Side-chain replacements in a minibinder for a Bacteriovorax response regulatory domain

Target, a response regulatory domain-containing protein from unclassified Bacteriovorax (possibly one domain of it): MASKIVLVDDDDKIAELSGQSLISKGYDVTIFTEPALAIEFILTHSDVDIIITDNIMPGINGQELIEKCYEERPDLKFILATGDDSSGIEISQYNNSVVIVPKPFKRKDLIDAIEAFK

Starting binder, 67 residues: NSKEVEEAYRKLEYYKKKLQKLLAKRDDPLARALISAIESVKSPEQAVTIVERMEEDAEEFIRELEQ

Structure prediction before any mutation:
Amino acid sequence: MASKIVLVDDDDKIAELSGQSLISKGYDVTIFTEPALAIEFILTHSDVDIIITDNIMPGINGQELIEKCYEERPDLKFILATGDDSSGIEISQYNNSVVIVPKPFKRKDLIDAIEAFK
Amino acid sequence: NSKEVEEAYRKLEYYKKKLQKLLAKRDDPLARALISAIESVKSPEQAVTIVERMEEDAEEFIRELEQ
């Protein structure tokens, strides 16, 4: 069964590039540049399995997005893309549902993280 | 470093030209996204980041085009 992925990044060109790269490899990806809209979609579409989110975003950041979604859907899996070395990011409360992918990363790094959830 | 930045800009120009050739033959959403990302570069940091994120896809397309 193909995983339904939501990709969230406030940089519209990076979001489109990343999303289309994964789509070209056969993944089912829906792209958002607004975290609030992504959260609404995730929580109203039970077929969403995996969330890829940038960490630093205006308004709602990636950690806040994960917190809000996990609270309602603890079955979700998250890939948190971050530019810092992830020091100070607390993910132990999510029961291994969150994987951190440090920037800079390549398409292979995202695919590896996606496949690790399977 | 300035060498990495120079190489990044060189790669972006090369990839854009090749991807434009591909789009002239067939429409492809990924190729459009790659070109759009290249055209959006405003800084040396962005150039390096964009190359890192797009290089695998661009090289795959170029290999296909030259086959």

The site combined a target helix running through K13, I14, L17 and S21 with the stretch around P104, F105 and R107, offering greasy surface bordered by polar and basic groups. The binder's second helix lay along target K13 to S21, and its third reached from I14 across to R107. All structures and binding effects described here were computed, and none was measured.

Design 1. The replacement D57H had a strongly negative predicted effect. In the binder's third helix, D57 had formed a hydrogen bond to target S21 and a salt bridge with R107. With histidine there, no reliable bound arrangement emerged, suggesting that a small carboxylate suited this spot. The starting binder remained the working design.

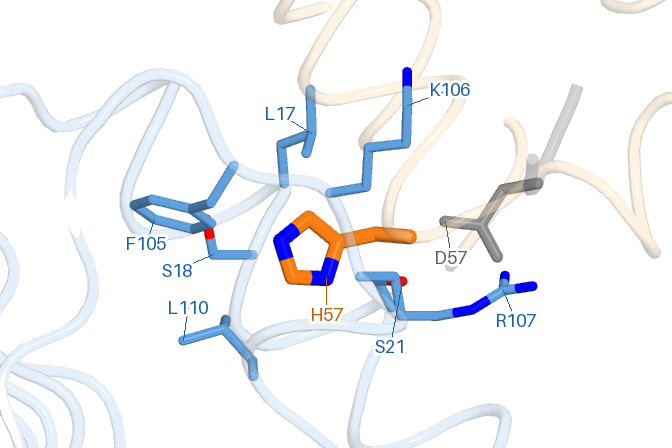
D57H laid onto the earlier pose near target S21 and R107, with the old side chain gray, the new one orange and target residues blue. In every panel, a dashed line is a polar contact in that particular model; some don't hold up in repeat predictions, and the text doesn't count them.

Design 2. With E52D and E56R together, the modelled interface deteriorated sharply. Binder E52 had rested against target P104, while E56 had paired with R107 and hydrogen-bonded to the backbone of R107 and K108. The variant could not be placed with confidence. Arginine facing arginine was a plausible cause, although the two replacements were not separated.

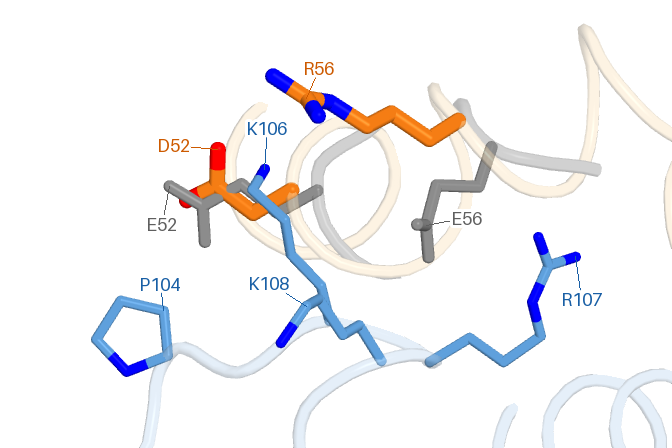
E52D and E56R laid onto the earlier pose near target P104, K106 and R107.

Design 3. Combining E52G and R53F gave a negative predicted effect. Binder F53 lay against target L17 and F105, but lacked the arginine's hydrogen bond to S18. G52 gave up P104 and only grazed F105 and K106, while binder E56 lost part of its hold on R107 and K108. Glycine tends to loosen helices, which may have offset any benefit from the ring.

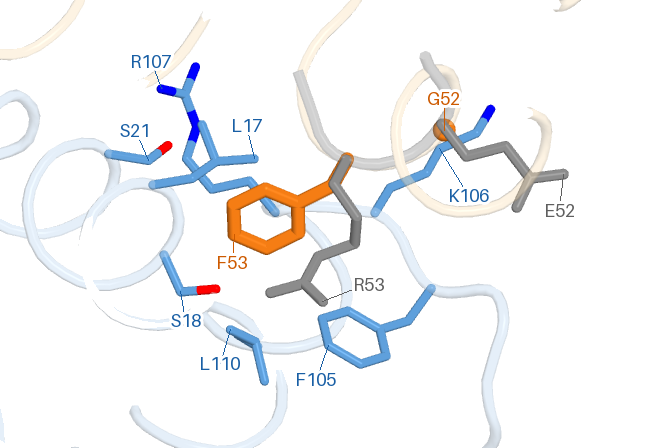
R53F and E52G near target L17, S18 and F105.

Design 4. The modelled interface deteriorated with E60W. Binder E60, further along the third helix, had formed salt bridges with target K25 and R107. Tryptophan found no lasting contact, and binder E56 lost its bond to the K108 backbone. This basic edge seemed better served by an acid than by a large ring.

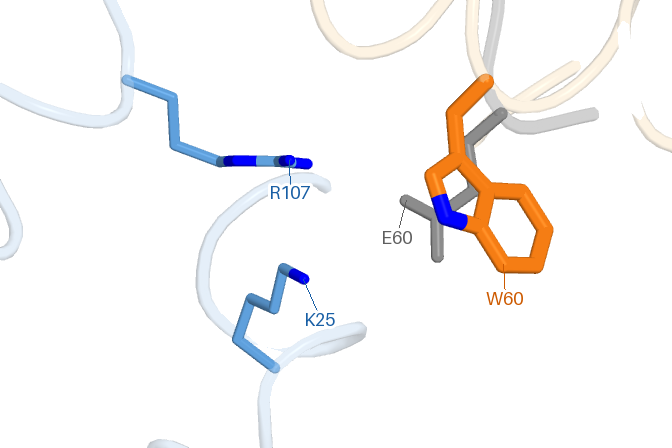
E60W near target K25 and R107.

Design 5. L30I with R53M had a large negative predicted effect. L30, in the binder's second helix, had leaned on target Q20 and S21, and R53 had engaged S18 and F105. No dependable pose remained to explain the result. Isoleucine branches close to the backbone and methionine lacks arginine's hydrogen-bond donors, so either might have contributed.

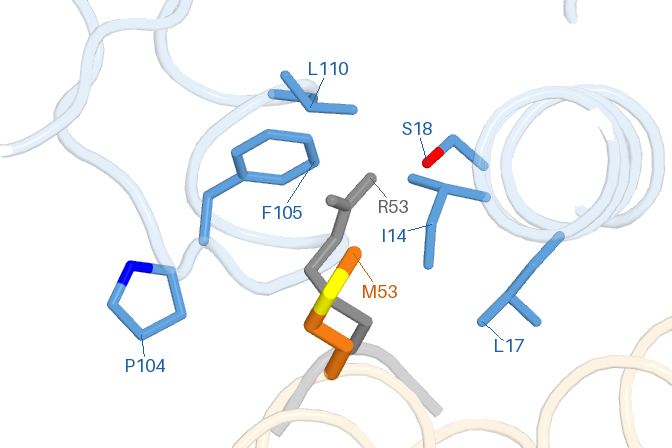
R53M near target L17, S18 and F105.

Design 6. For R53Y, the predicted effect was positive. The binder gave up its hydrogen bond to target S18, but the tyrosine packed against I14 and P104 as well as F105. A broad ring probably fitted this nonpolar patch better than a flexible, charged chain. R53Y entered the working design.

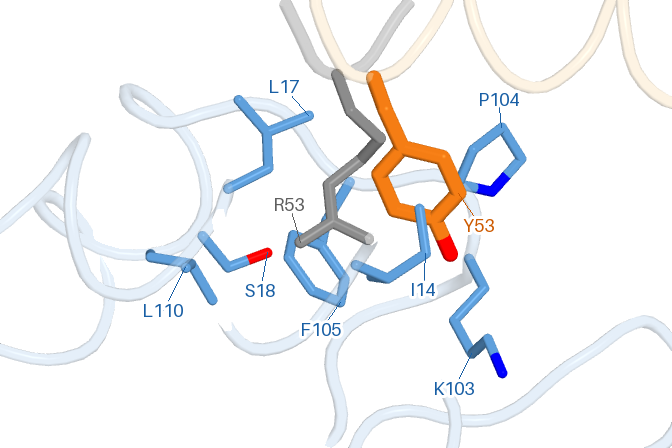
R53Y among target I14, P104 and F105.

Design 7. L30K made the modelled interface deteriorate severely. The leucine had covered target Q20 and S21, and with lysine the binder had no convincing placement. The cost may have come from putting a positive charge in a packing position near target R107.

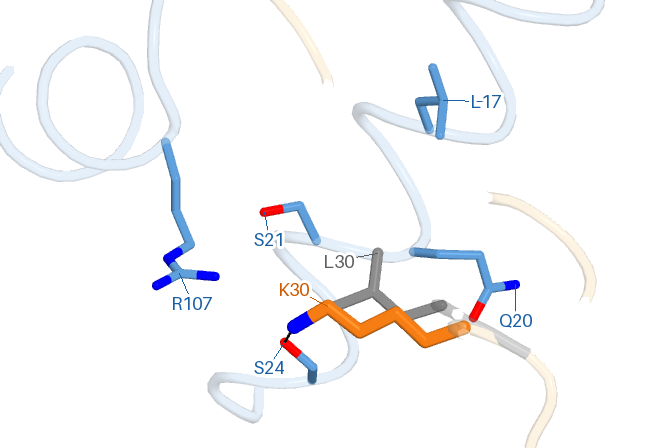
L30K near target Q20, S21 and R107.

Design 8. The predicted effect of E52T and D57N was strongly negative. The binder's former contacts, E52 with target P104 and D57 with S21 and R107, could not be followed because the pose became uncertain. Asparagine keeps aspartate's size but cannot form a salt bridge. That agreed with the need for charge suggested by design 1, though E52T could have shared the blame.

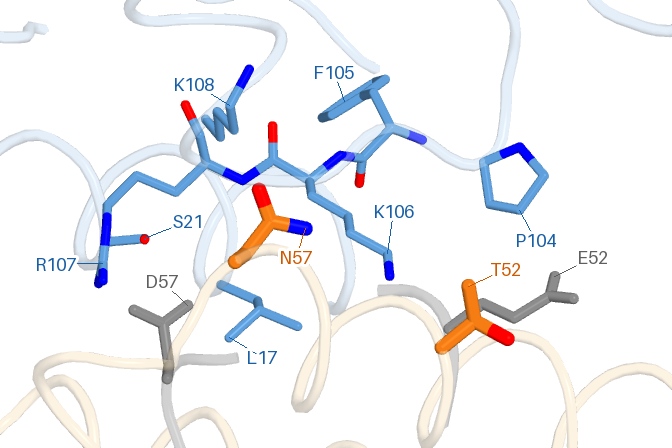
D57N and E52T laid onto the earlier pose near target S21, P104 and R107.

Design 9. Under Y53F and E56W, the modelled interface deteriorated greatly. The ring at binder position 53 kept target F105 and traded I14 and P104 for L17 and S18. W56 made no stable contact, forfeiting the glutamate's salt bridge, packing and backbone hydrogen bond with R107, although binder D57 newly packed there. Losing the acid was the likelier cause, but was not tested alone.

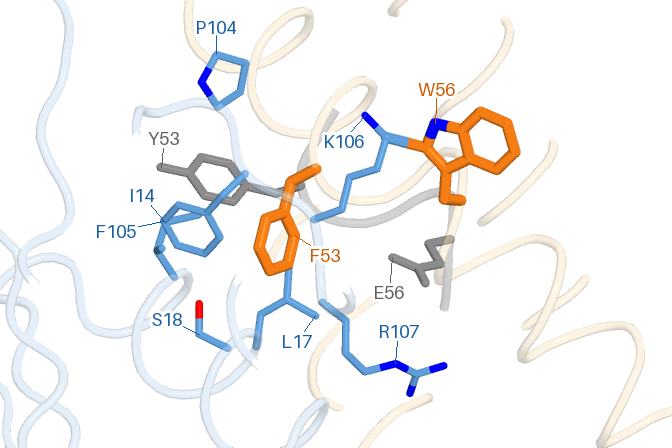
Y53F and E56W near target L17, F105 and R107.

Design 10. Pairing L30F with A33N produced a strongly negative predicted effect. Binder F30 added target S24 to its contacts with Q20 and S21, but N33 only brushed E16 and Q20, where alanine had packed. Binder L34 lost L17 and S36 lost its bond to K13, while A37 gained L17 and E52 gained a backbone bond to K106. Two larger side chains may have displaced the second helix.

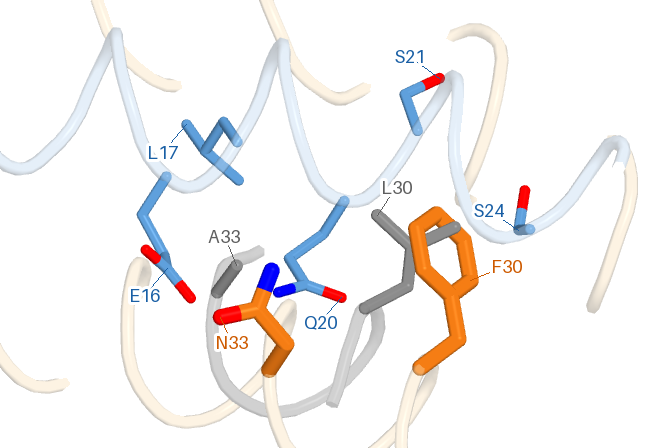
L30F and A33N near target E16, Q20 and S24.

Design 11. The modelled interface improved with E52A. Alanine in the binder packed against target P104 just as glutamate had, so the contacts did not explain the gain. Its preference for helices, or the removal of an unpaired charge beside proline, may have helped. The working design now carried E52A and R53Y.

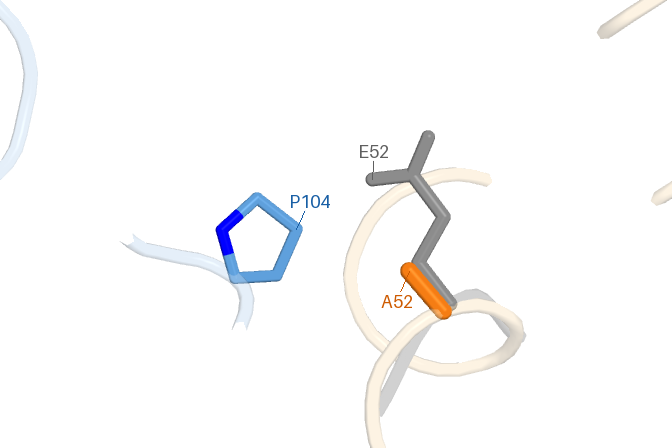
E52A beside target P104.

Design 12. T49H had a negative predicted effect. In the binder's third helix, threonine had scarcely reached target P104, whereas histidine packed against K103, P104 and F105 and hydrogen-bonded to the F105 backbone. Binder Q46 also gained D11 and I14, and A37 gained L17. However, binder A52 lost P104, and Y53 lost both I14 and P104. The histidine and tyrosine may have competed for the same surface.

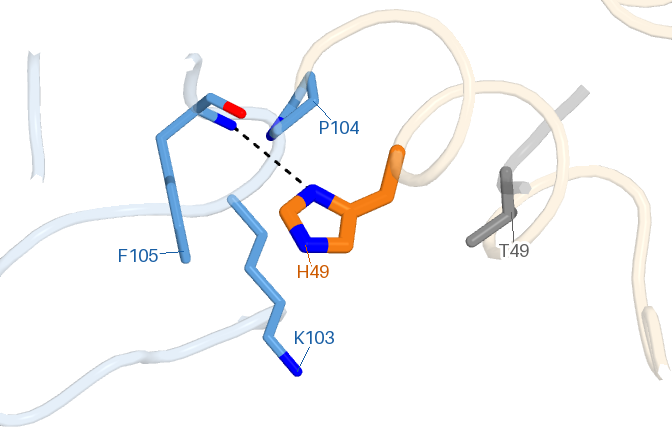
T49H beside target K103, P104 and F105.

Design 13. Together, L34A and I50V gave a positive predicted effect. In the working design, binder L34 only skimmed target L17, and alanine did likewise. I50 had lightly touched I14, and valine made no persistent contact. No new interaction accounted for the gain, though smaller side chains might have let the helices settle. Both replacements were kept.

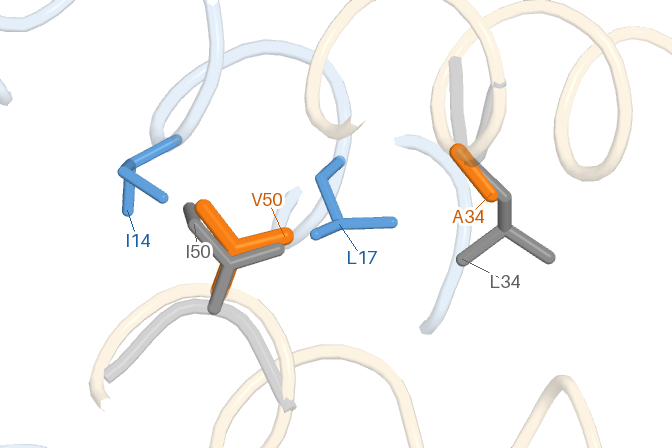
L34A and I50V near target I14 and L17.

Design 14. With P29G and V50L, the modelled interface deteriorated. Binder P29 had packed against target Q20, which glycine hardly reached, and L50 made only glancing contact with I14 and L17. Binder M54 lost L17, and E56 shifted toward K106 as D57 took over its packing and backbone bond with R107. Added flexibility at 29 or bulk at 50 could have caused the shift.

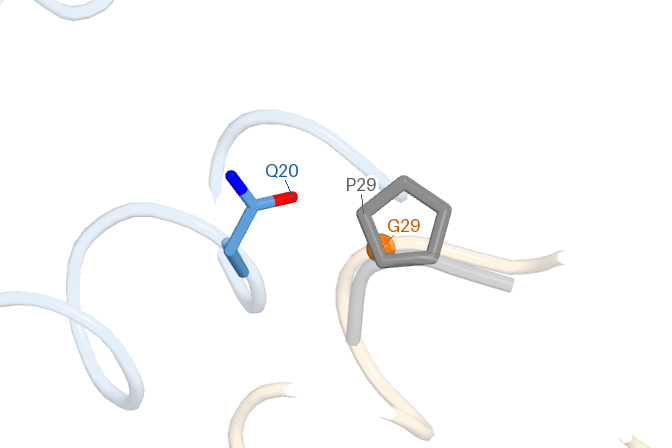
P29G beside target Q20.

Design 15. L30H with T49I left the predicted binding about level. Binder H30 retained target Q20 and S21 and added packing and a hydrogen bond with S24, while I49 just reached P104. Meanwhile, binder E56 lost its packing and salt bridge with R107. Gains and losses may have cancelled, and the working design was unchanged.

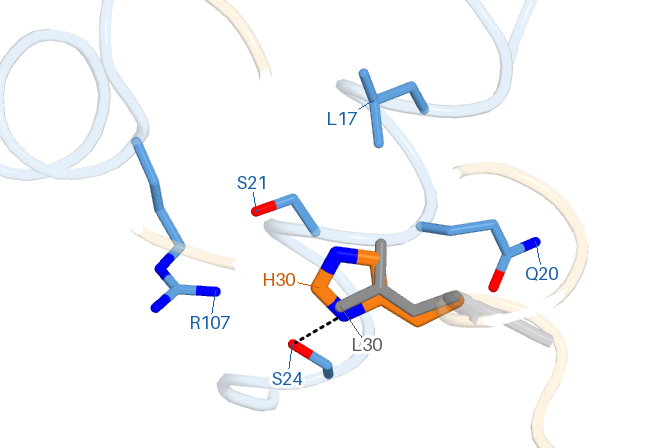
L30H near target Q20, S21 and S24.

Design 16. When T49H was combined with Y53F, the modelled interface improved. Binder H49 again covered target K103, P104 and F105 and bonded to the F105 backbone. F53 left I14 and P104 to pack against L17, S18, S21, F105, R107 and L110, with a main-chain hydrogen bond to F105. Binder A37 gained L17 and Q46 gained D11 and I14, while S36 lost its bond to K13, A52 its packing on P104, and E56 its bond to the R107 backbone. The two rings appeared to divide the surface between them, although L34A and I50V also distinguished this design from design 12. Both replacements joined the working design.

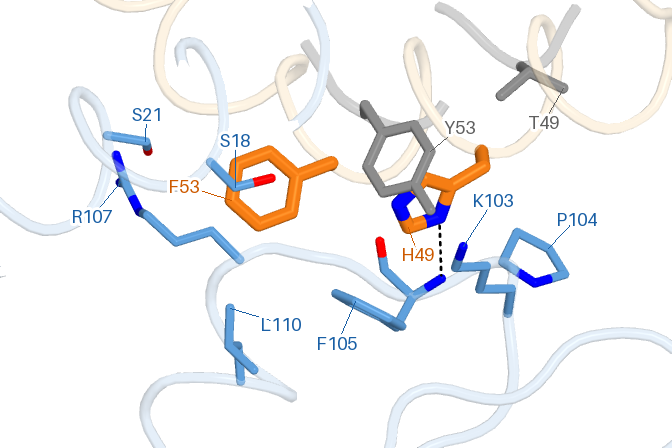
Y53F and T49H near target K103, P104, F105 and L110.

Design 17. The predicted effect of K21E was essentially neutral. This position in the binder's first helix had no sustained target contact with either side chain, which probably explained the indifference to charge reversal. It was not kept.

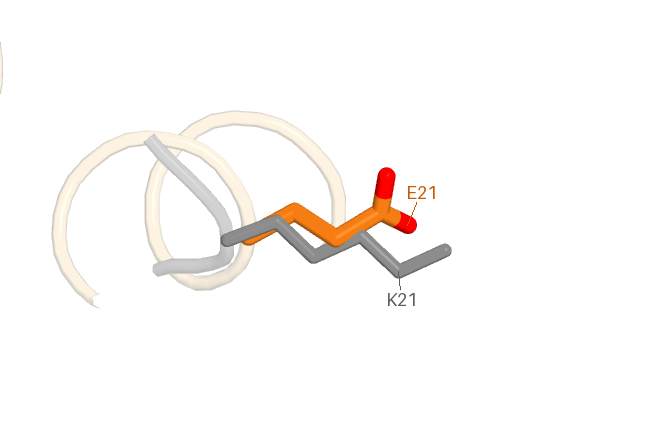
K21E, with no target residue close enough to be drawn.

Design 18. After S36E, the modelled interface was about as good as before. Serine in the binder's second helix had only a slight contact with target K13, whereas glutamate packed against it and formed a salt bridge. Exposed ion pairs often add little because water competes for both charges. Serine was retained.

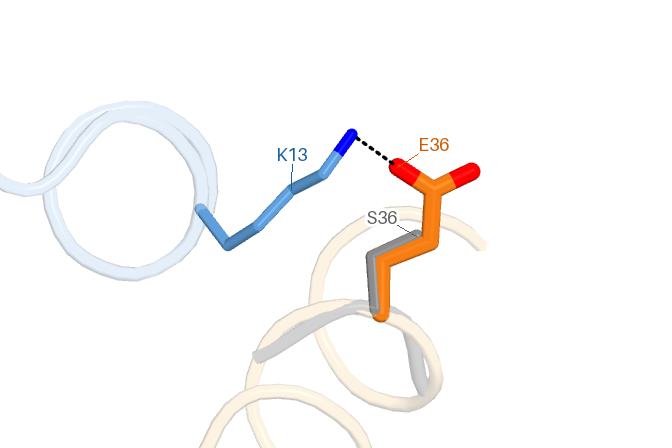
S36E beside target K13.

Design 19. L30F alone had a large negative predicted effect. The binder's ring kept target S21 but exchanged Q20 for L17. Binder P29 picked up Q20, and E56 lost its packing against R107. As in design 10, phenylalanine may have been too bulky here, and it was not adopted.

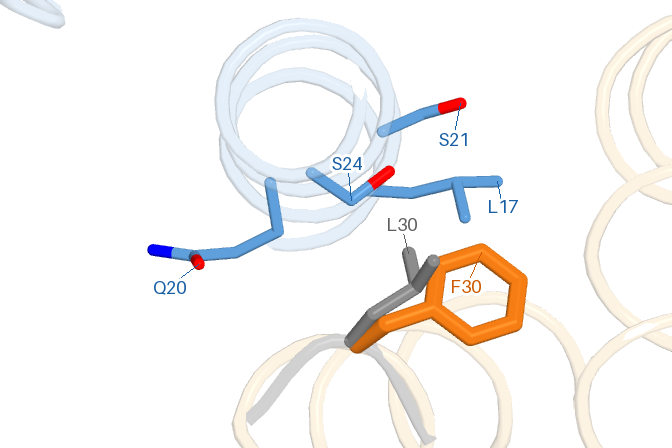
L30F near target L17, Q20 and S21.

Design 16 was the best overall, with a confidently modelled interface and predicted binding far better than at the start. It carried L34A, T49H, I50V, E52A and R53F.

Final binder: NSKEVEEAYRKLEYYKKKLQKLLAKRDDPLARAAISAIESVKSPEQAVHVVAFMEEDAEEFIRELEQ

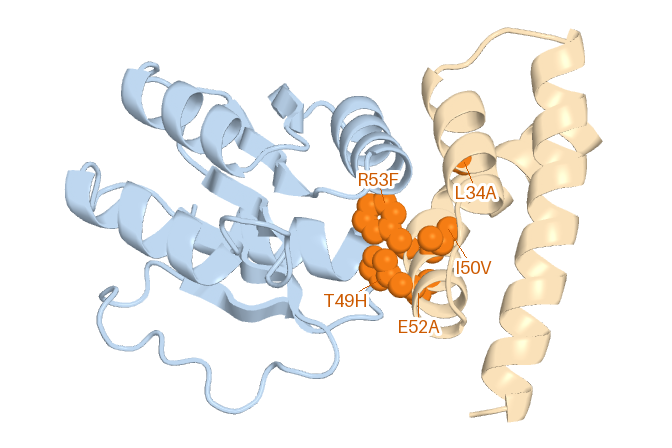
The whole final complex, with the target pale blue, the binder pale orange and side chains that differ from the start as orange spheres.

For this target, the predictions favored an aromatic ring at binder position 53, against target F105. The best arrangement paired F53, reaching L17 and L110, with H49 over K103 to F105; histidine beside Y53 had been unfavorable. They also favored acids facing target R107. Every design that replaced binder E56 or D57 fared much worse, though only D57H was tested alone, and E60 was preferable to tryptophan.

Leucine suited binder position 30, over target Q20 and S21. Lysine and phenylalanine were ones to avoid there, while histidine was tolerated alongside T49I. Small side chains were favored at 52 and, as a pair, at 34 and 50, and both designs that introduced glycine did worse. Binder A33, A37 and M54 supplied further packing along the target helix, and K42 and Q46 met target D11. An extra salt bridge to target K13 brought no clear predicted gain.